# Side-chain swaps in a minibinder for cypemycin methyltransferase

A bulky tryptophan, set in a loop two places after a tyrosine, is the most distinctive residue of this site on bacterial cypemycin methyltransferase. The site also includes charged side chains and a loop rich in glycine and proline.

The target sequence: MDSDMWDERYSTKEYVWAIEPNQFVKEHLGSLTPGTAIDLGAGEGRNAVWLASLGWQVTAVDFSAVALEKGEKLAADHEVSVNFEQGDARTYQASEPVDLVVLSYLQLPTADQTVILDHAKTWVRPGGILFVIAHDESNIENGYGGPPSIEVCYTVDRTVSALEGLDIVTADVAERTVETPDGPQIALDTLVVATHPSDTTR

The starting binder, with 86 residues and three helices: QSEREKQMEFIKGFLEKLERRLKDLKKEYEELKSKGVDTEANKIITERYKDYIEEHEELIEILKEKIKTGEPLTESEFYYMMQLLN

In silico complex, binder last:
């Protein structure tokens, strides 16, 4: 990236300051009719606050009290309401079915990934969506950033297998452009979007 | 190879990733400051860079201490580390 392109990028408020989510979160979730949602492994709540700004009733679950505290502030700054819950993604259980479940960069060991997905798929209401975006295993050798260990990466195949029973709408290793001082780089993400079959099936 | 050795290799791998990100963040921050941008929006962006840099420095220090002592990451430290890599 040359100096002029870099300067323009850093001058924009939306690049560093905004609650805008990951490109794929925005593309796949931005046009949905709002309902109830769980953001599992919410971190500092950027996705949860963004969804709430669109009208979603969001429960944001994360293990880190520090992250949730930052999320409370972020939600307050953007004048939205989010239900922040401290919880362990491995044991958390939804109290009622929801319209949307989001797992965004919840980079846990592979056995935990399977347990979490097996539980989370049961929370999705008929017609609802389960959305997964995470650093893919291929990113270690072929992509920029992300965790250095295969043990906490996702794969498309393992994710789809864990979501047995849901209809797979999207299953891909997605390419994400990451801007760096040395120019643009490509990160590789597991992207899986699944829906709960409608009640009209027999 | 022992479970302790595997855990220390895991921590060392994350330390290297965080140190690289910190270097990039500091470079971006210095470039932002060198342009002499003093609008309210640019002050907010600058403060967010300071926060990111501080968070990375804090976690890097934690990881270095774990390598030095051989003590494992707590669950809170593990999740914090994963969140910063997003």
């Amino acid at each position: 990236m040359d100096s002029d392109m870099w300067d323009e990028r850093y001058s924009t408020k939306e690049y560093v300051w905004a609650i805008e989510p990951n490109q794929f979160v925005k593309e796949h979730l931005g046009s949905l009719t709002p309902g109830t949602a769980i953001d599992l492994g919410a971190g500092e709540g950027r996705n949860a606050v963004w969804l709430a700004s669109l009208g979603w009733q969001v429960t944001a679950v994360d293990f880190s009290a520090v992250a949730l505290e930052k999320g409370e502030k972020l939600a307050a700054d953007h004048e939205v309401s989010v239900n922040f819950e401290q919880g362990d993604a491995r044991t958390y259980q939804a109290s009622e079915p929801v319209d949307l479940v989001v797992l965004s960069y919840l980079q846990l060991p592979t056995a935990d990934q399977t347990v979490i997905l097996d539980h989370a798929k049961t929370w999705v209401r008929p017609g609802g969506i389960l959305f997964v975006i995470a650093h893919d295993e291929s990113n270690i050798e072929n992509g920029y950033g992300g965790p250095p260990s295969i043990e906490v990466c996702y794969t498309v195949d393992r994710t789809v297998s864990a979501l047995e029973g849901l209809d797979i709408v999207t299953a891909d290793v997605a390419e994400r452009t990451v801007e760096t001082p040395d120019g643009p780089q490509i990160a590789l993400d597991t992207l899986v979007v699944a829906t709960h079959p409608s009640d009209t099936t027999r | 190879q022992s479970e302790r050795e595997k855990q220390m290799e895991f921590i060392k791998g994350f330390l290297e990733k965080l140190e690289r990100r910190l270097k990039d963040l500091k470079k971006e921050y210095e470039e932002l400051k060198s342009k002499g941008v003093d609008t309210e929006a640019n002050k907010i962006i600058t403060e967010r860079y300071k926060d990111y840099i501080e968070e990375h420095e804090e976690l890097i220090e934690i990881l270095k201490e774990k390598i030095k002592t051989g003590e494992p990451l707590t669950e809170s430290e593990f999740y914090y580390m994963m969140q910063l890599l997003n």

Every structure and binding effect described here comes from computation, and none from measurement at the bench. Each variant is made from the incumbent, the best design so far, and compared with it. Target residues are labelled as such, and all others belong to the binder.

## M82V

What happens when a long methionine in helix 3 becomes a short, branched valine?

Prediction: M82V outperforms the starting design in silico. Both side chains rest against target Q107, so valine may make the same contact with less flexibility to give up. Nearby, Q83 loses its hydrogen bond to target D62, and the contacts alone do not explain the gain. V82 is carried forward.

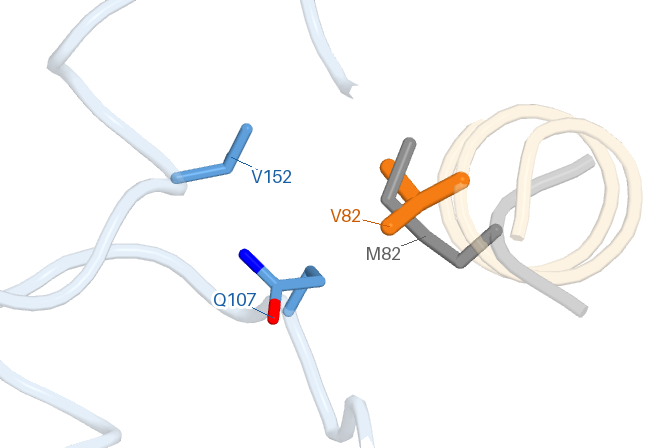
M82V beside target Q107 and V152, with the old side chain gray, the new one orange and target residues blue. Here and below, any dashes link polar atoms that lie close in one sampled model; the text follows the consensus of the predictions, so the two can differ.

## I45M, Y79R and L85Q

How does the binder respond to I45M in a loop, with Y79R and L85Q in helix 3?

Prediction: The modelled interaction gets much weaker, and no reliable bound arrangement emerges. In the incumbent, I45 lies against target Y10 and Y15, while Y79 meets target F63 and hydrogen-bonds to target D62. Arginine might pair with that aspartate, but it lacks the ring that suits the phenylalanine. That is one plausible cause, and all three swaps are dropped.

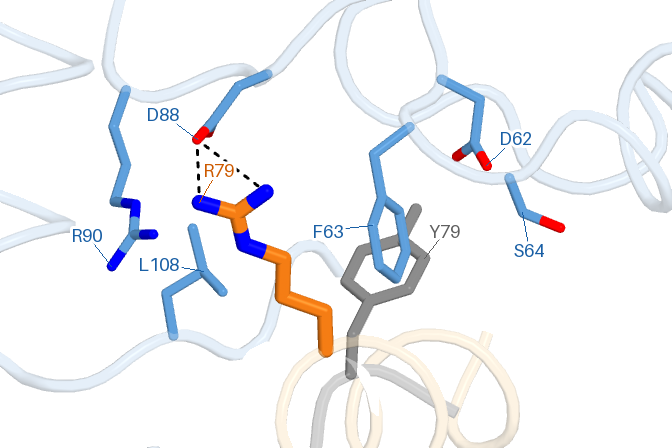
Y79R with target D62, F63 and R90.

## G13A, K23H, E31Q and Q83R

What comes of G13A, K23H and E31Q in helix 1, together with Q83R in helix 3?

Prediction: This set is predicted to boost binding. Q83 only grazes the target, whereas the longer, positive R83 forms a salt bridge with target D62. A13 adds a methyl group against target P148, and positions 23 and 31 make no lasting contact. Either new interaction could account for the gain. All four swaps join the incumbent.

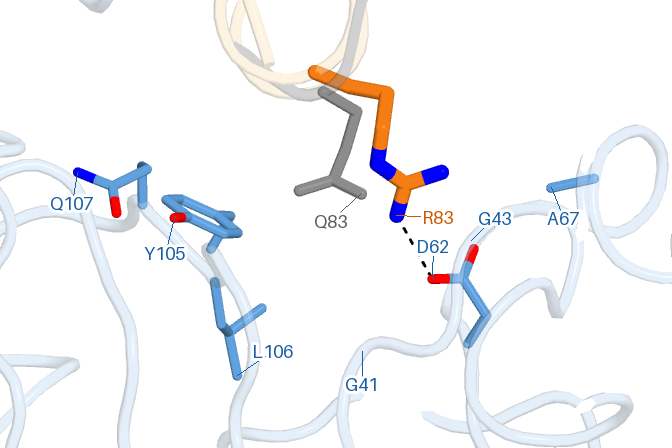
Q83R with target D62, Y105 and Q107.

## I45T, R48I and R83H

Where do I45T in the loop, R48I in helix 2 and R83H in helix 3 take the design?

Prediction: The variant underperforms in silico. Two salt bridges disappear, from R48 to target E44 and from R83 to target D62, and the binder shifts. Histidine, shorter and usually neutral, settles against target G43 instead. The more polar T45 also gives up isoleucine's contact with target Y10. Any of these losses may matter, and the incumbent stays.

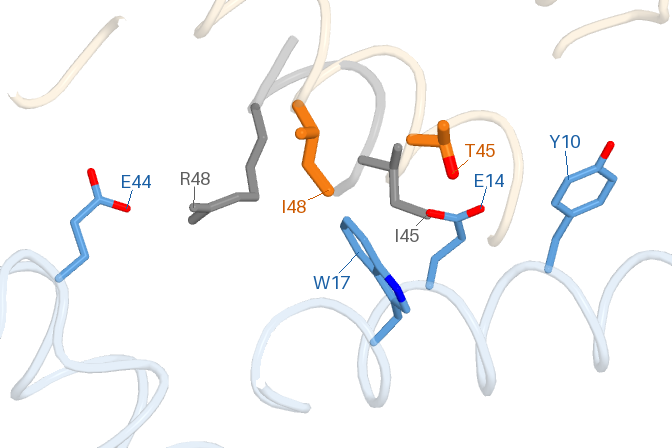
R48I and I45T with target Y10, E14, W17 and E44.

## E75K, F78Y and Y79L

What if helix 3 takes E75K, F78Y and Y79L at once?

Prediction: Computed binding falls sharply, and the binder cannot be placed with confidence. E75 normally pairs with target R90, which a lysine would probably repel. F78Y brings a hydroxyl to a nonpolar contact with target P109 and V152, and Y79L removes the ring beside target F63 and L108. The effects cannot be separated, and none of the swaps is kept.

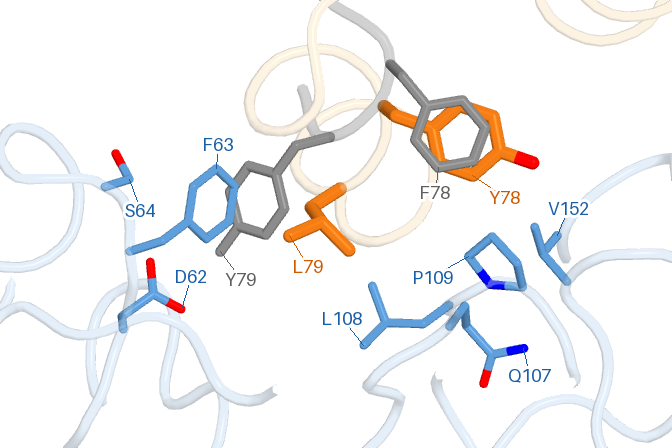
Y79L and F78Y with target F63, L108, P109 and V152.

## F14V

How does a lone swap in helix 1, F14V, fare?

Prediction: It underperforms by a wide margin in silico, leaving no dependable model of the complex. F14 lies against target P147 and P148. Proline rings fit well on aromatic faces, and valine probably has neither the reach nor the surface to cover them. Here the loss belongs to a single swap, and F14 remains.

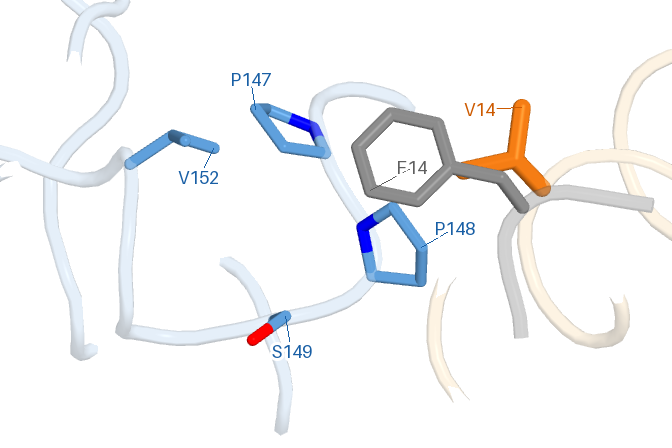
F14V with target P147, P148, S149 and V152.

## A13W, K27R, V82Y and R83L

What follows from A13W and K27R in helix 1, plus V82Y and R83L in helix 3?

Prediction: The swaps are predicted to diminish binding greatly, with no convincing placement of the binder. Large rings replace the small side chains at target P148 and Q107 and may crowd them. Leucine cannot keep the salt bridge to target D62, although R27 preserves the charge facing target D182. The variant is set aside.

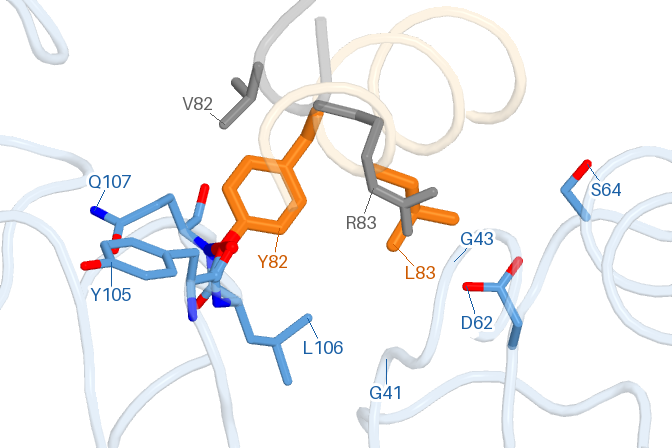
R83L and V82Y with target D62, Y105 and Q107.

## E75V, F78I and L85I

What do the beta-branched side chains of E75V, F78I and L85I do in helix 3?

Prediction: The modelled interaction gets weaker. V75 still touches target R90 but cannot form a salt bridge, and I78 keeps target P109 while losing target V152. I85 packs more closely against target P147, apparently without making up the difference. The incumbent is unchanged.

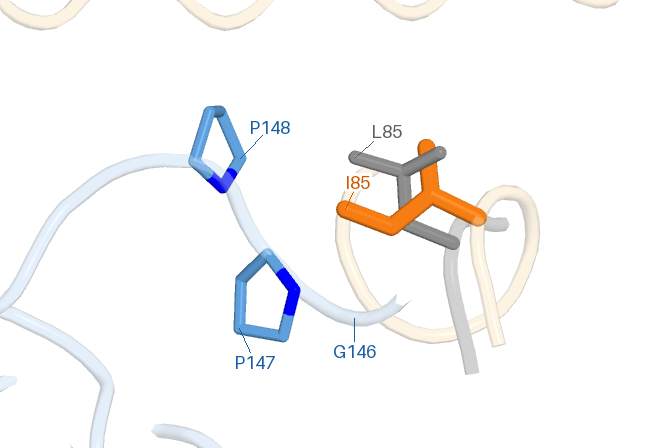
L85I with target G146, P147 and P148.

## K17Q, D38E and N86S

How do K17Q in helix 1, D38E in the loop and N86S at the chain's end compare with the incumbent?

Prediction: Together they outperform it in silico. Q17 keeps lysine's contact with target P148 and its hydrogen bond to the backbone of target G146, but loses the one to target G145. S86 gives up a hydrogen bond to target Y105, and E38 stays clear of the target. F14 gains a contact with target S149, but the contacts offer no clear explanation. All three swaps are kept.

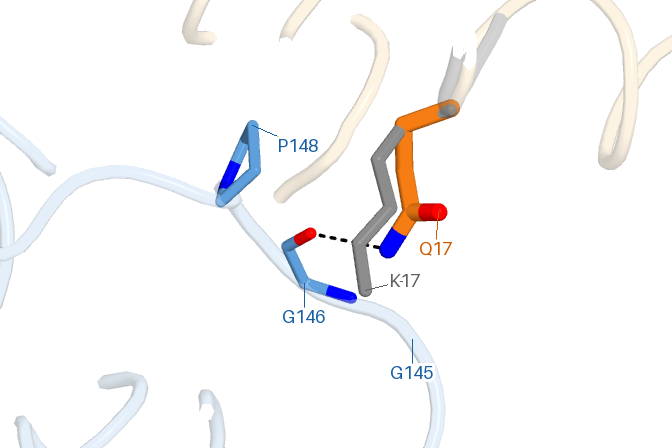
K17Q with target G145, G146 and P148.

## A41V, R83N and S86Q

What is the effect of A41V in the loop, with R83N and S86Q near the C-terminus?

Prediction: Binding is expected to diminish. The short, neutral N83 only brushes target D62, giving up arginine's salt bridge and its contact with target F63. V41 and Q86 make only glancing contacts. The missing charge pair is a likely contributor, and the incumbent stands.

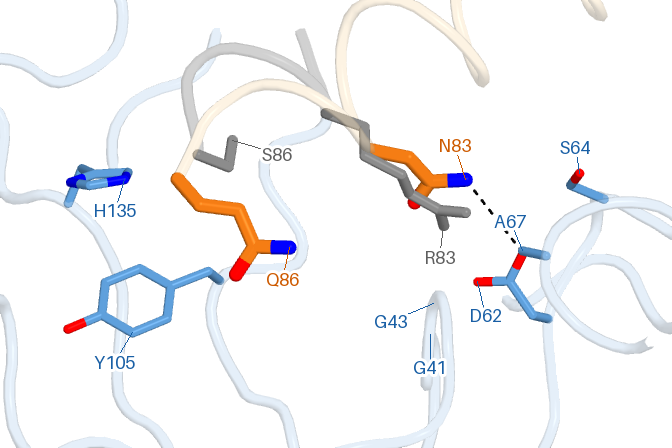
R83N and S86Q with target D62, Y105 and H135.

## N42D, E75Q and Y79A

Suppose the loop takes N42D while helix 3 takes E75Q and Y79A: what then?

Prediction: In silico, the variant underperforms. Q75 holds target R90 with a hydrogen bond in place of a salt bridge. A79 still touches target F63, but loses tyrosine's packing against target R90 and L108 and its hydrogen bonds to target R90 and D112. D42 makes no lasting contact. The sparser contacts on helix 3 probably explain the loss, and the swaps are discarded.

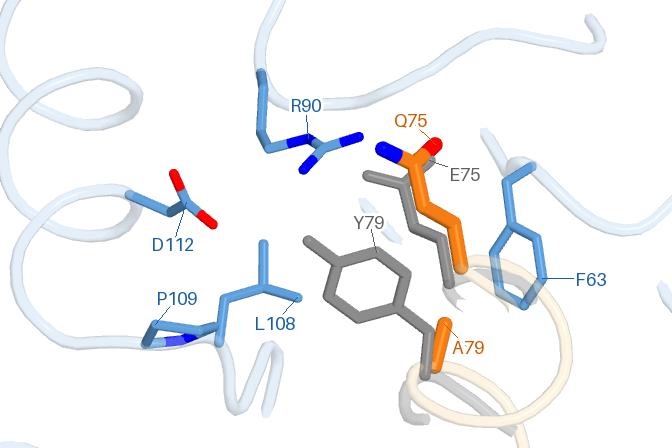
Y79A and E75Q with target F63, R90, L108 and D112.

## F14M, D24N, E28D and R48Q

What results when F14M, D24N and E28D in helix 1 accompany R48Q in helix 2?

Prediction: The modelled interaction gets far weaker, and no trustworthy complex appears. Methionine is hydrophobic but offers target P147 and P148 no flat ring, which fits the F14V result. The variant also alters the hydrogen-bond partner of target Y144, D24, and shortens E28 beside target P181, so the blame may be shared. Nothing is carried forward.

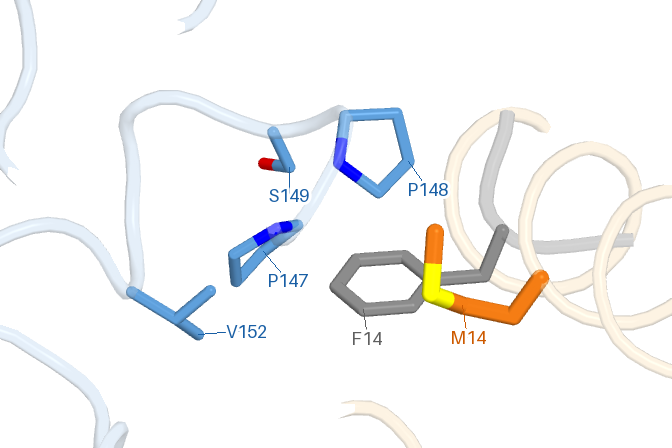
F14M with target P147, P148, S149 and V152.

## F10M, E55D and R83D

How does one swap per helix, F10M, E55D and R83D, play out?

Prediction: The combination is predicted to diminish binding. D83 loses the salt bridge to target D62, whose charge it now shares, and the binder shifts. M10 retains little of phenylalanine's packing against target S149 and E151. D55 behaves much like glutamate, pairing with target K70 near target E44, so the other two swaps seem likelier causes. The incumbent holds.

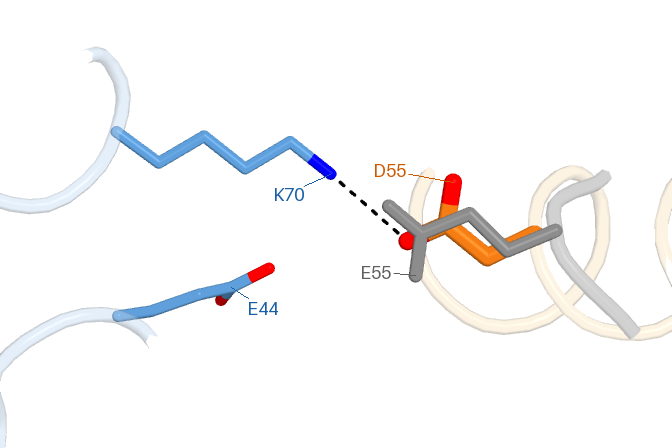
E55D with target E44 and K70.

## A41P, K43G and L59M

What about A41P and K43G in the loop, with L59M in helix 2?

Prediction: The modelled interaction gets stronger. None of the old side chains holds a steady contact, and of the new ones only P41 does, against target S3. Elsewhere, Q31 reaches target P181 and V37 reaches target W6. Proline restricts a backbone and glycine frees it, so a reshaped loop may be responsible. This variant becomes the incumbent.

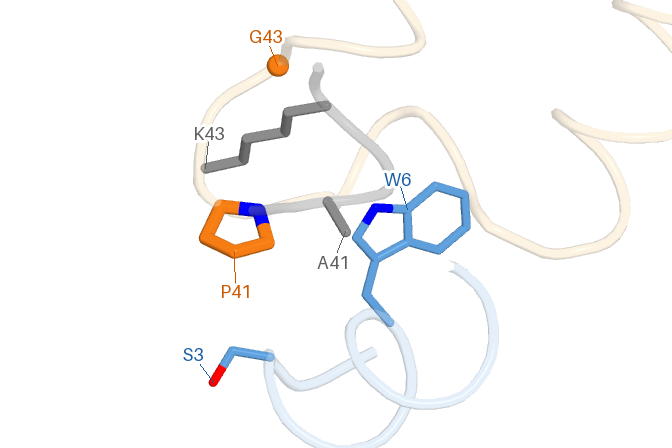
A41P and K43G with target S3 and W6, the old binder overlaid on the new pose.

## L18T, T39I, E40G and K68A

What changes with T39I and E40G in the loop, L18T in helix 1 and K68A in helix 2?

Prediction: This variant outperforms the incumbent in silico. The binder moves, and the nonpolar I39 rests on target A18, where threonine only skimmed target M1. G40 gives up glutamate's contact with target W6, while P41 and N42 now meet target E179, the latter through a hydrogen bond to its backbone. Positions 18 and 68 stay off the target, which suggests that the gain comes from the loop. All four swaps are kept.

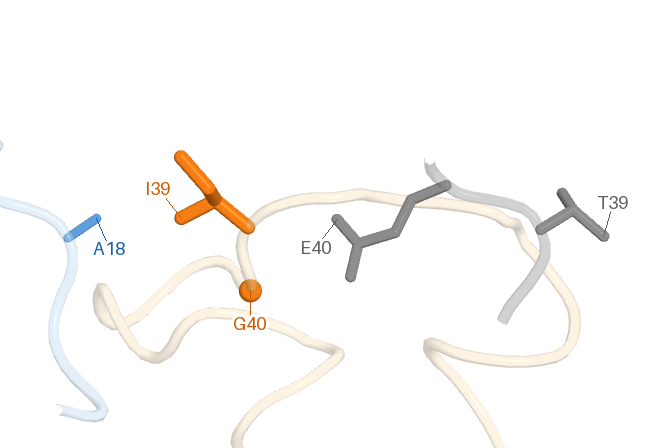
T39I and E40G with target A18, the old binder overlaid on the new pose.

## E58K, S76D and L85V

How does a charge reversal in helix 2, E58K, fare alongside S76D and L85V in helix 3?

Prediction: Computed binding weakens. E58 lies against target R9 and pairs with target K13, whereas K58 holds neither, plausibly because like charges repel. V85 gains a backbone hydrogen bond with target G146, but the binder shifts and its loop loses contacts with target W17 and A18. Position 76 remains marginal, and the incumbent is retained.

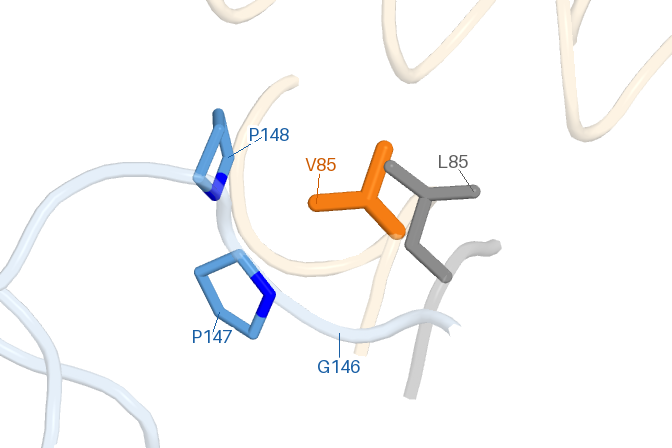
L85V with target G146, P147 and P148.

## What this target wants from a binder

The best design overall is the variant that adds L18T, T39I, E40G and K68A, and its predicted binding is far stronger than the starting design's. It also carries G13A, K17Q, K23H, E31Q, D38E, A41P, K43G, L59M, M82V, Q83R and N86S.

Its sequence: QSEREKQMEFIKAFLEQTERRLHDLKKEYEQLKSKGVEIGPNGIITERYKDYIEEHEEMIEILKEKIATGEPLTESEFYYMVRLLS

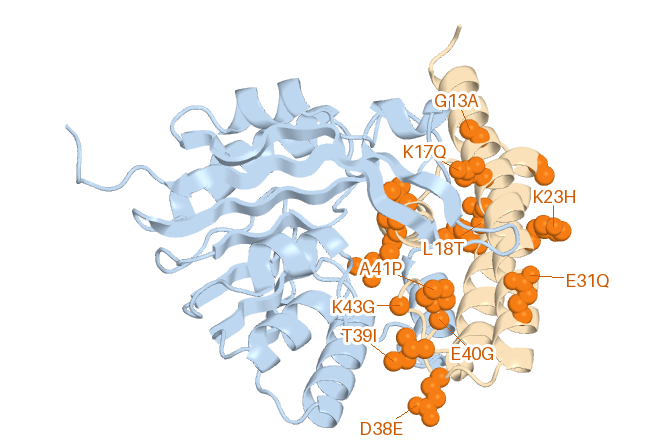
The whole final complex, with the target pale blue, the binder pale orange and side chains that differ from the start as orange spheres.

On helix 1, the predictions favor an aromatic F14 against target P147 and P148, flanked by a small A13 and a hydrogen-bonding Q17. On helix 3, they favor a compact V82 at target Q107, rings at 78 and 79 for target P109 and F63, and leucine at 85. They also favor complementary charges: R83 for target D62, E75 for target R90 and, on helix 2, E58 for target K13. The preferred loop combines glycine and proline with isoleucines that lie along target Y15 to A18.

The predictions argue against replacing those rings, neutralizing or reversing those charges, and putting bulky side chains at 13 and 82. Only positions 14 and 82 are tested by single swaps, so the other preferences are inferences from changes made together.